A binder at this site has to cover exposed nonpolar side chains while accommodating the charged groups beside them. The target is a NusB/RsmB/TIM44 domain-containing protein from Mycoplasmatota, and its largely helical site mixes aromatic and aliphatic residues with acidic and basic ones. The binder is a nanobody (VHH), numbered sequentially along its chain. All structures and binding effects described here, however plausible, are computed rather than measured.

Target sequence: MKTRTQSRIEVINVIYQHELLERSLNIEQIFENHPELDQYQIQLLQKIANNYQFLKSTLIKLFNTNWQWERVSPLVRAILINAAAEMFSIQPKIVINEAVNITKLFLGNDKDEPNSKAAKLYKFVNAILENYYKLLVKLEVDAIKMDQTENEEIHK

Starting nanobody: QVQLVESGGALVQPGGSLRLSCAASGFRLSVYGISWYRQAPGKEREWVAAISGIFGITSYEDSVKGRFTISRDDARNTVYLQMNSLKPEDTAVYYCARSAGFLSSIPDYWGQGTQVTVSS

Backbone model:
């Protein structure tokens, strides 16, 4: 039985391969090529594939002048994409903590100094994902306000 | 006025399937989060599945993953819960609920519930 962290790493690896090769996620090909993935992981990847442009564009809006999507490593992009999708079903605090831990595991370690390249990467992941959550909340609040206004006008 | 009406509950044998419906009025389903909850006799009400508002993203409690599917029909303003491979442990009153936002787990409106019984 795989842990939740192992499950995430396997999904991230699939996304990473497609980011590295600049190829779209194809769920039928993923199902054939990755027999280790369970139904939850396949459903998550399908959700990511179906919403890829939304996930990417929303994350990109949160980059400051020091970061550009094309210059961010494919692995960091995969970590961000997976986390962005998971926030729709899993508490953001859990998702962000796991994304930061996975970033540290593969891209930074205990040997790095403060302000190291590795420390900048997991801090970047943390900051982007916190702001991503805030943006999603704002988008839904605005949509609710529009719906409430339209219902009041229709029922006048 | 916000209203949620569940239907589709029935008695079914283990391994069987049911489709529950949650018809909504007074708001657009595409804007709010909708969740299914269930309450078995003598137990607390538990979250089962959710579909987010404007994003349409689905989520599931671990014990139902792979067996249950939440979906919606925006034209009919209705949310569905397709339940496959039903087990006696799935016996409960199933409620749909509206959330204040896509990440909020706090329902602000509930339906009346529909009984699902899984027994041989």
């Amino acid at each position: 039985m795989k842990t939740r962290t192992q499950s995430r790493i396997e999904v991230i690896n699939v996304i990473y391969q497609h980011e590295l090769l600049e190829r779209s996620l194809n769920i039928e090909q993923i199902f054939e090529n990755h027999p280790e993935l369970d139904q939850y992981q396949i459903q998550l990847l399908q959700k990511i594939a179906n919403n890829y442009q939304f996930l990417k564009s929303t994350l990109i809006k949160l980059f400051n002048t020091n970061w550009q999507w094309e210059r961010v490593s494919p692995l960091v992009r995969a970590i961000l994409i997976n986390a962005a999708a998971e926030m729709f079903s899993i508490q953001p605090k859990i998702v962000i903590n796991e994304a930061v831990n996975i970033t540290k595991l593969f891209l930074g370690n205990d040997k790095d100094e403060p302000n190291s390249k590795a420390a900048k990467l997991y801090k970047f992941v943390n900051a982007i994902l916190e702001n991503y959550y805030k943006l999603l909340v704002k988008l839904e609040v605005d949509a609710i306000k529009m719906d409430q206004t339209e219902n009041e006008e229709i029922h006048k | 006025q916000v209203q949620l009406v569940e239907s589709g509950g029935a008695l079914v044998q283990p391994g069987g399937s049911l489709r529950l419906s949650c018809a909504a009025s007074g708001f657009r389903l595409s804007v709010y989060g909708i969740s299914w909850y269930r309450q078995a006799p003598g137990k607390e009400r538990e979250w089962v599945a959710a579909i987010s508002g404007i994003f349409g993203i689905t989520s599931y409690e671990d014990s139902v993953k792979g067996r249950f599917t939440i979906s919606r029909d925006d034209a009919r303003n209705t949310v569905y819960l397709q339940m496959n491979s039903l087990k006696p442990e799935d016996t409960a009153v199933y409620y749909c609920a509206r959330s204040a936002g896509f990440l909020s787990s706090i329902p602000d409106y509930w339906g009346q519930g529909t009984q699902v019984t899984v027994s041989s």

Each mutant is compared with the parent sequence, the best design up to that point. The first, Gly101Lys/Leu103Trp, alters CDR3, where Gly101 grazes target Glu140 and Leu103 rests against target Tyr133. It scores below the parent sequence and cannot be placed reliably on the target. Both changes add bulk, so crowding is possible, as is the loss of a backbone shape that glycine permits.

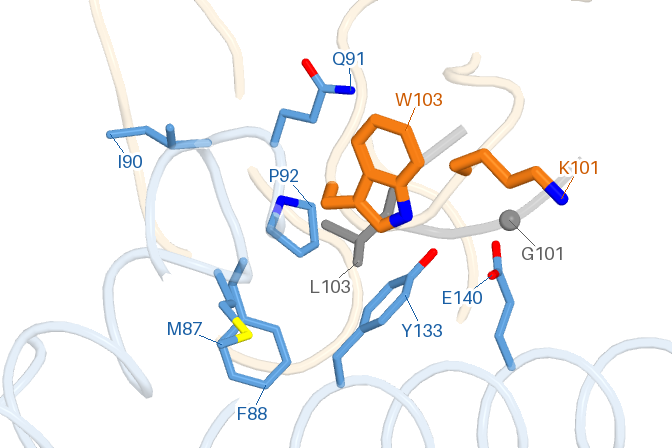
Gly101Lys/Leu103Trp, with old side chains in gray, new ones in orange, and target residues including Tyr133 and Glu140 in blue. Here and below, any dashes link polar atoms that lie close in one sampled model; the text follows the consensus of the predictions, so the two can differ.

Val31Lys/Ser59Tyr replaces a CDR1 valine that nestles against target Ala143, Ile144 and Asp147, and a CDR2 serine in marginal contact with target Ser89. Predicted affinity decreases, and the binding geometry is uncertain. Lysine may fit the valine's compact patch poorly despite the nearby carboxylate, although the larger residue at 59 could equally be responsible.

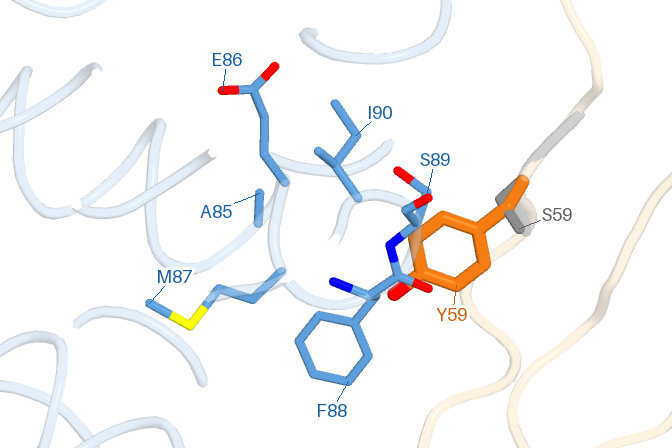
Ser59Tyr overlaid on the parent pose, near target Phe88, Ser89 and Ile90.

In Thr58Gln/Phe102Ile, the original CDR2 threonine has no persistent target contact, whereas Phe102 in CDR3 lies against target Phe88, Leu136 and Glu140 and hydrogen-bonds to Glu140 through its backbone. The mutant ranks lower, with no dependable model of the complex. Isoleucine may cover less surface than the ring, but its effect is not separated from that of Gln58.

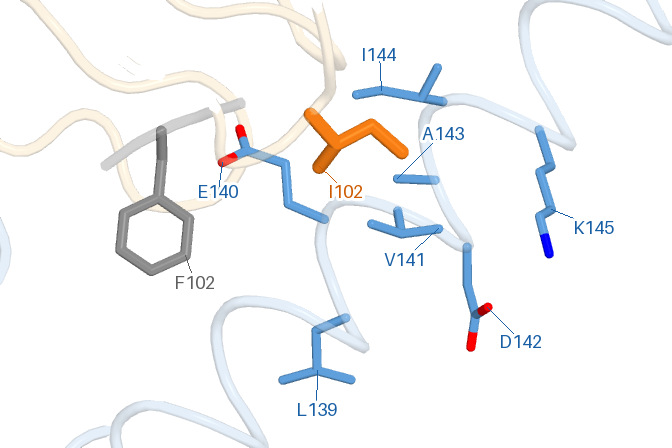
Phe102Ile overlaid on the parent pose, beside target Leu139, Glu140 and Ala143.

Phe55Gly removes the CDR2 ring that sits among target Phe54, Phe88, Leu136 and Leu139. This single change is predicted to weaken binding. No clear pose emerges, but glycine would presumably leave this hydrophobic cluster uncovered and make the loop more flexible.

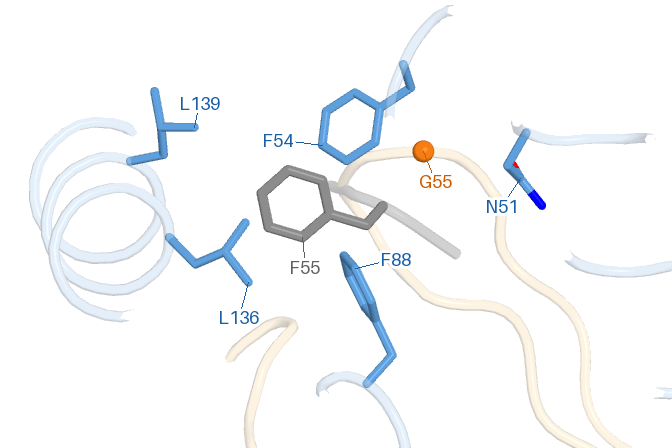
Phe55Gly amid target Asn51, Phe54, Phe88, Leu136 and Leu139.

Val31Lys/Tyr32Trp changes adjacent CDR1 residues that share target Ile144, with the valine also meeting Ala143 and Asp147 on that helix. The mutant is expected to be a weaker binder, and its contacts are unresolved. A second loss involving Lys31 suggests that a long, charged side chain is unsuitable there, though neither mutant tests it alone.

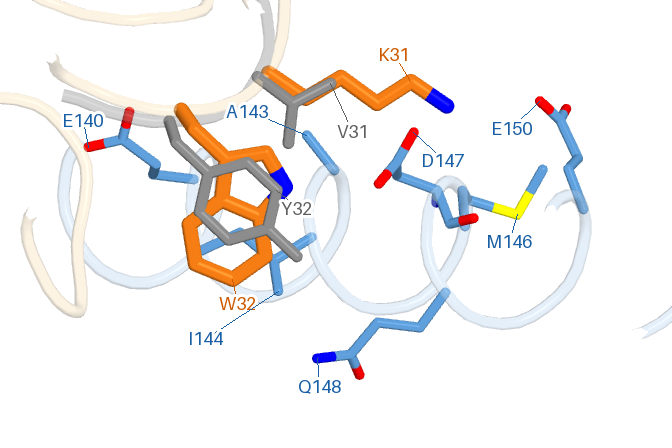
Val31Lys/Tyr32Trp superimposed on the parent pose, facing target Ala143, Ile144 and Asp147.

Tyr32Ala/Phe55Leu trims both the tyrosine lying on target Ile144 and the phenylalanine in the cluster around target Phe54 and Phe88. It scores below the parent sequence and has no well-defined placement. Leucine remains hydrophobic but lacks a flat aromatic face, and alanine has little reach, so packing could suffer at either position.

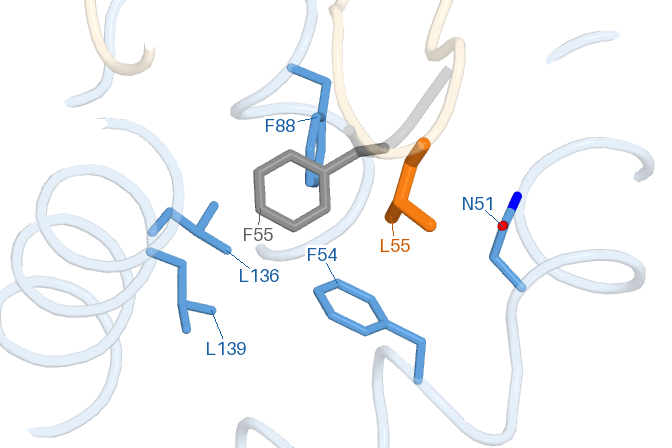
Phe55Leu overlaid on the parent pose, among target Phe54, Phe88, Leu136 and Leu139.

Tyr32Phe/Phe55Gly keeps a ring next to target Ile144, deleting only its hydroxyl, and removes the side chain facing target Phe54 and Phe88. Predicted affinity decreases, again without a trustworthy pose. Since Phe55Gly is unfavorable alone, the result says little about the hydroxyl. The starting nanobody remains the parent sequence.

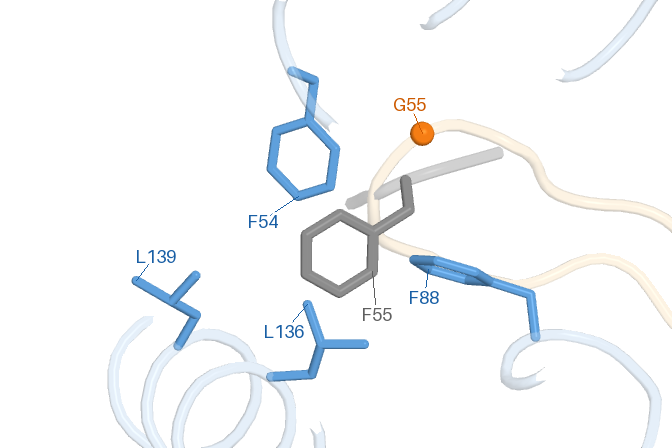
Phe55Gly superimposed on the parent pose, with target Phe54, Phe88, Leu136 and Leu139.

Gly33Arg places a long, basic side chain at a CDR1 position that has no lasting contact with the target. The change is predicted to strengthen binding, and this mutant becomes the parent sequence. Arg33 hydrogen-bonds to the backbone of target Ser89. Elsewhere, binder Tyr32 gains a hydrogen bond to target Asp147, binder Ser52 gains one to the backbone of target Phe88, and binder Phe102 shifts from target Leu136 to Leu139. Arginine probably spans a gap that glycine leaves open, which may help seat the neighboring loops.

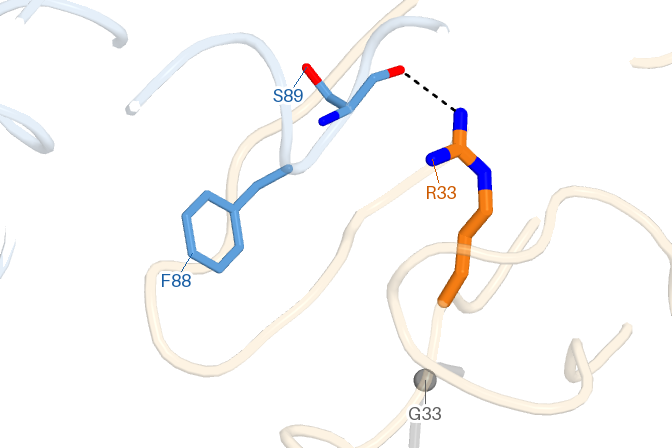
Gly33Arg beside target Phe88 and Ser89.

On this background, Tyr32Val/Ser59Arg replaces the tyrosine now bonded to target Asp147 and the serine that brushes target Ser89. The mutant ranks far lower, and its interface cannot be modelled with confidence. Valine cannot supply the tyrosine's side-chain hydrogen bond, and arginine may be hard to accommodate at 59; either could contribute.

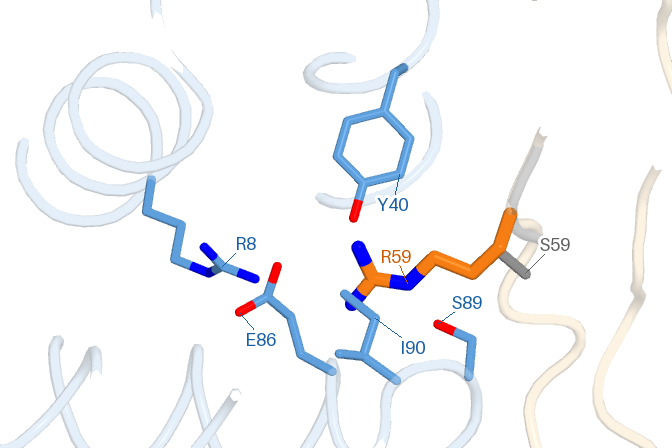
Ser59Arg overlaid on the parent pose, near target Arg8, Tyr40, Glu86 and Ser89.

Ser59Thr/Leu103Asp pairs a conservative change near target Ser89 with a new charge in CDR3. In the current parent sequence, Leu103 lies across target Leu136, Val137 and Glu140, and its backbone hydrogen-bonds to that glutamate. Predicted affinity decreases sharply, leaving no reliable pose. Aspartate would trade nonpolar packing for a negative charge beside target Glu140, a likely penalty, although Thr59 cannot be excluded as a cause.

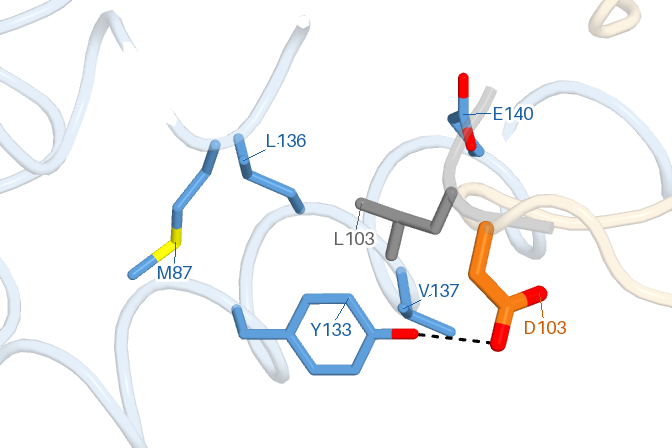
Leu103Asp with target Tyr133, Leu136, Val137 and Glu140.

Arg28Lys/Val31Ala shortens two CDR1 residues: Arg28, whose backbone hydrogen-bonds to target Asp147, and Val31, which covers target Ala143, Ile144 and Asp147. The mutant scores far below the parent sequence, and its orientation is undetermined. Lysine retains both the charge and the backbone, so reduced packing by alanine is the simpler explanation, but the changes are not tested separately.

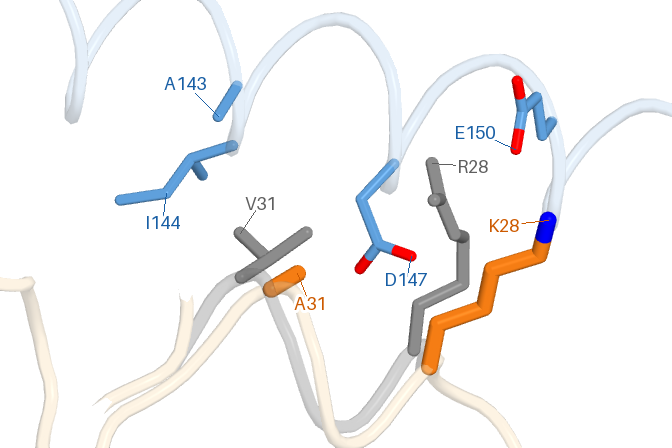
Arg28Lys/Val31Ala superimposed on the parent pose, along target Ala143, Ile144, Asp147 and Glu150.

Phe102Lys substitutes a flexible cation for the ring that contacts target Phe88, Leu139 and Glu140, at a position whose backbone also bonds to that glutamate. This mutant is expected to be a much weaker binder. Its contacts cannot be assigned, but any attraction to target Glu140 apparently fails to repay the lost packing. A preference for an aromatic ring would also fit the earlier mutant containing Ile102.

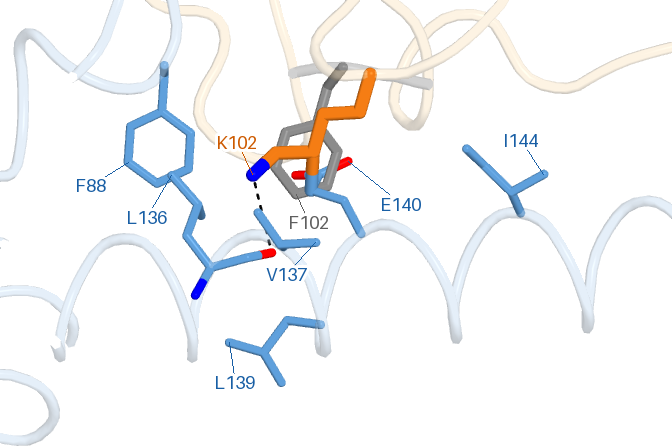
Phe102Lys among target Phe88, Leu136, Leu139 and Glu140.

Arg28Phe/Leu103Arg removes a charge from the CDR1 residue whose backbone meets target Asp147, and adds one where leucine covers target Leu136, Val137 and Glu140. Together the changes are predicted to weaken binding greatly, and no convincing complex results. Mutants carrying tryptophan, aspartate or arginine at 103 all lose ground, consistent with a need for a medium-sized aliphatic side chain, although each includes another change.

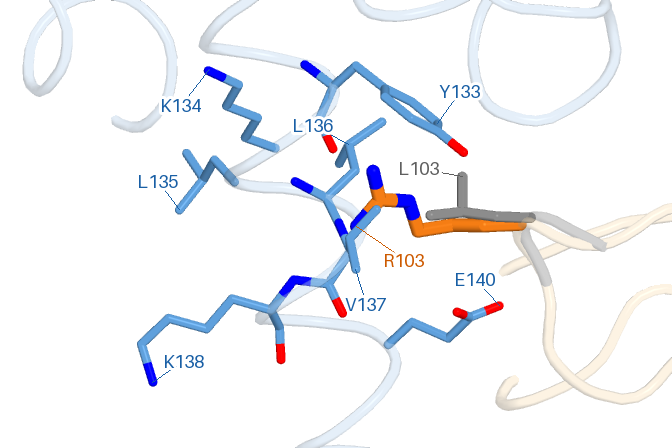
Leu103Arg overlaid on the parent pose, against target Tyr133, Leu136, Val137 and Glu140.

Phe27Ser/Ser105Phe takes a ring from CDR1, where it only skims target Asp147 and Asn151, and introduces one at a CDR3 position with no stable target contact. The mutant ranks higher, and both changes enter the parent sequence. Ser27 hydrogen-bonds to target Asp147, while Phe105 settles against target Ser89 and the adjoining loop residues Ile90 and Gln91. The wider packing surface, the new hydrogen bond, or both may account for the gain.

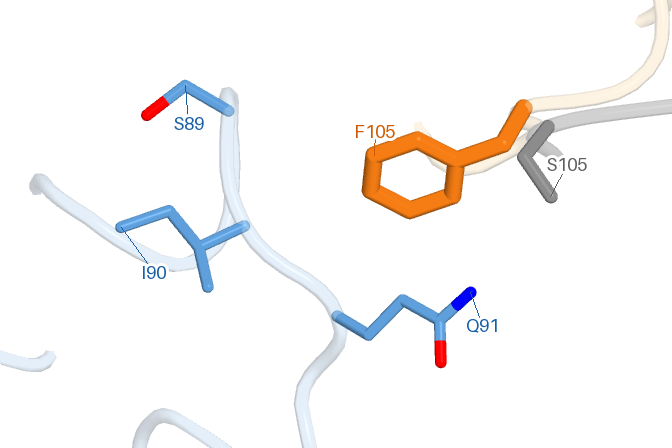
Ser105Phe next to target Ser89, Ile90 and Gln91.

Ser27Phe/Ile34Met restores phenylalanine in place of the serine bonded to target Asp147 and alters a CDR1 isoleucine that does not consistently touch the target. Predicted affinity increases, and both changes are kept. Phe27 makes only glancing contact with target Asp147, and Met34 has no regular partner on the target. Binder Tyr32 also loses its packing against target Ile144, and binder Ser52 its bond to target Phe88. These contacts do not explain the improvement; methionine might act through the nanobody's internal packing.

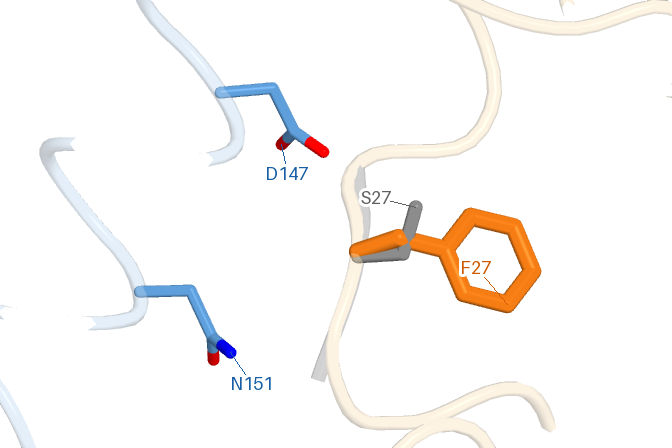
Ser27Phe near target Asp147 and Asn151.

This mutant is the best design overall. It differs from the start by Gly33Arg/Ile34Met/Ser105Phe, ranks far higher, and has a confidently predicted interface.

Final nanobody: QVQLVESGGALVQPGGSLRLSCAASGFRLSVYRMSWYRQAPGKEREWVAAISGIFGITSYEDSVKGRFTISRDDARNTVYLQMNSLKPEDTAVYYCARSAGFLSFIPDYWGQGTQVTVSS

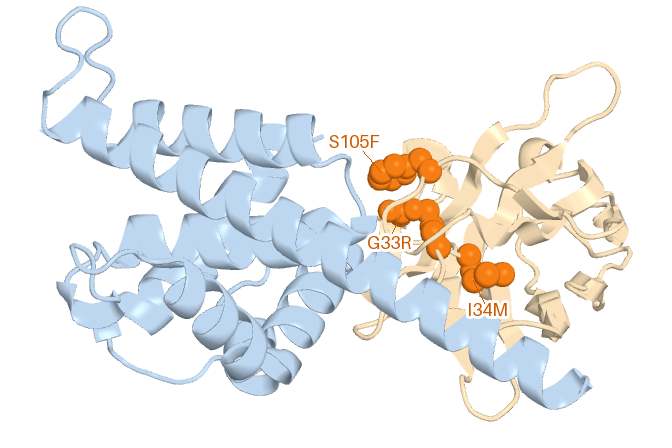
The final complex, with the target in pale blue, the binder in pale orange, and the Gly33Arg/Ile34Met/Ser105Phe side chains as orange spheres.

For this target, the predictions favor a hydrophobic center bordered by polar contacts. Aromatic rings at binder positions 55 and 102, each supported by a single-change mutant, meet target Phe88, with Phe55 also reaching target Phe54 and Phe102 reaching target Leu139. Aliphatic Val31 and Leu103 appear to suit the helical surface from target Leu136 to Asp147, and Phe105 extends the packing to target Ile90 and Gln91, though the evidence for these three comes from paired changes.

Among polar residues, the clearest preference is for a long hydrogen-bond donor at 33, where arginine reaches the target backbone at Phe88 in the final model. That model also pairs binder Tyr32 with target Asp147 and binder Arg28 with target Glu150, while framework Tyr60, Asp62 and Thr69 meet target Tyr40, Arg4 and Gln39, respectively. The predictions disfavor removing the central rings and, less certainly, shrinking the residues at 31 and 32. They also favor keeping charge away from positions 31, 102 and 103, even though acidic target residues lie close by.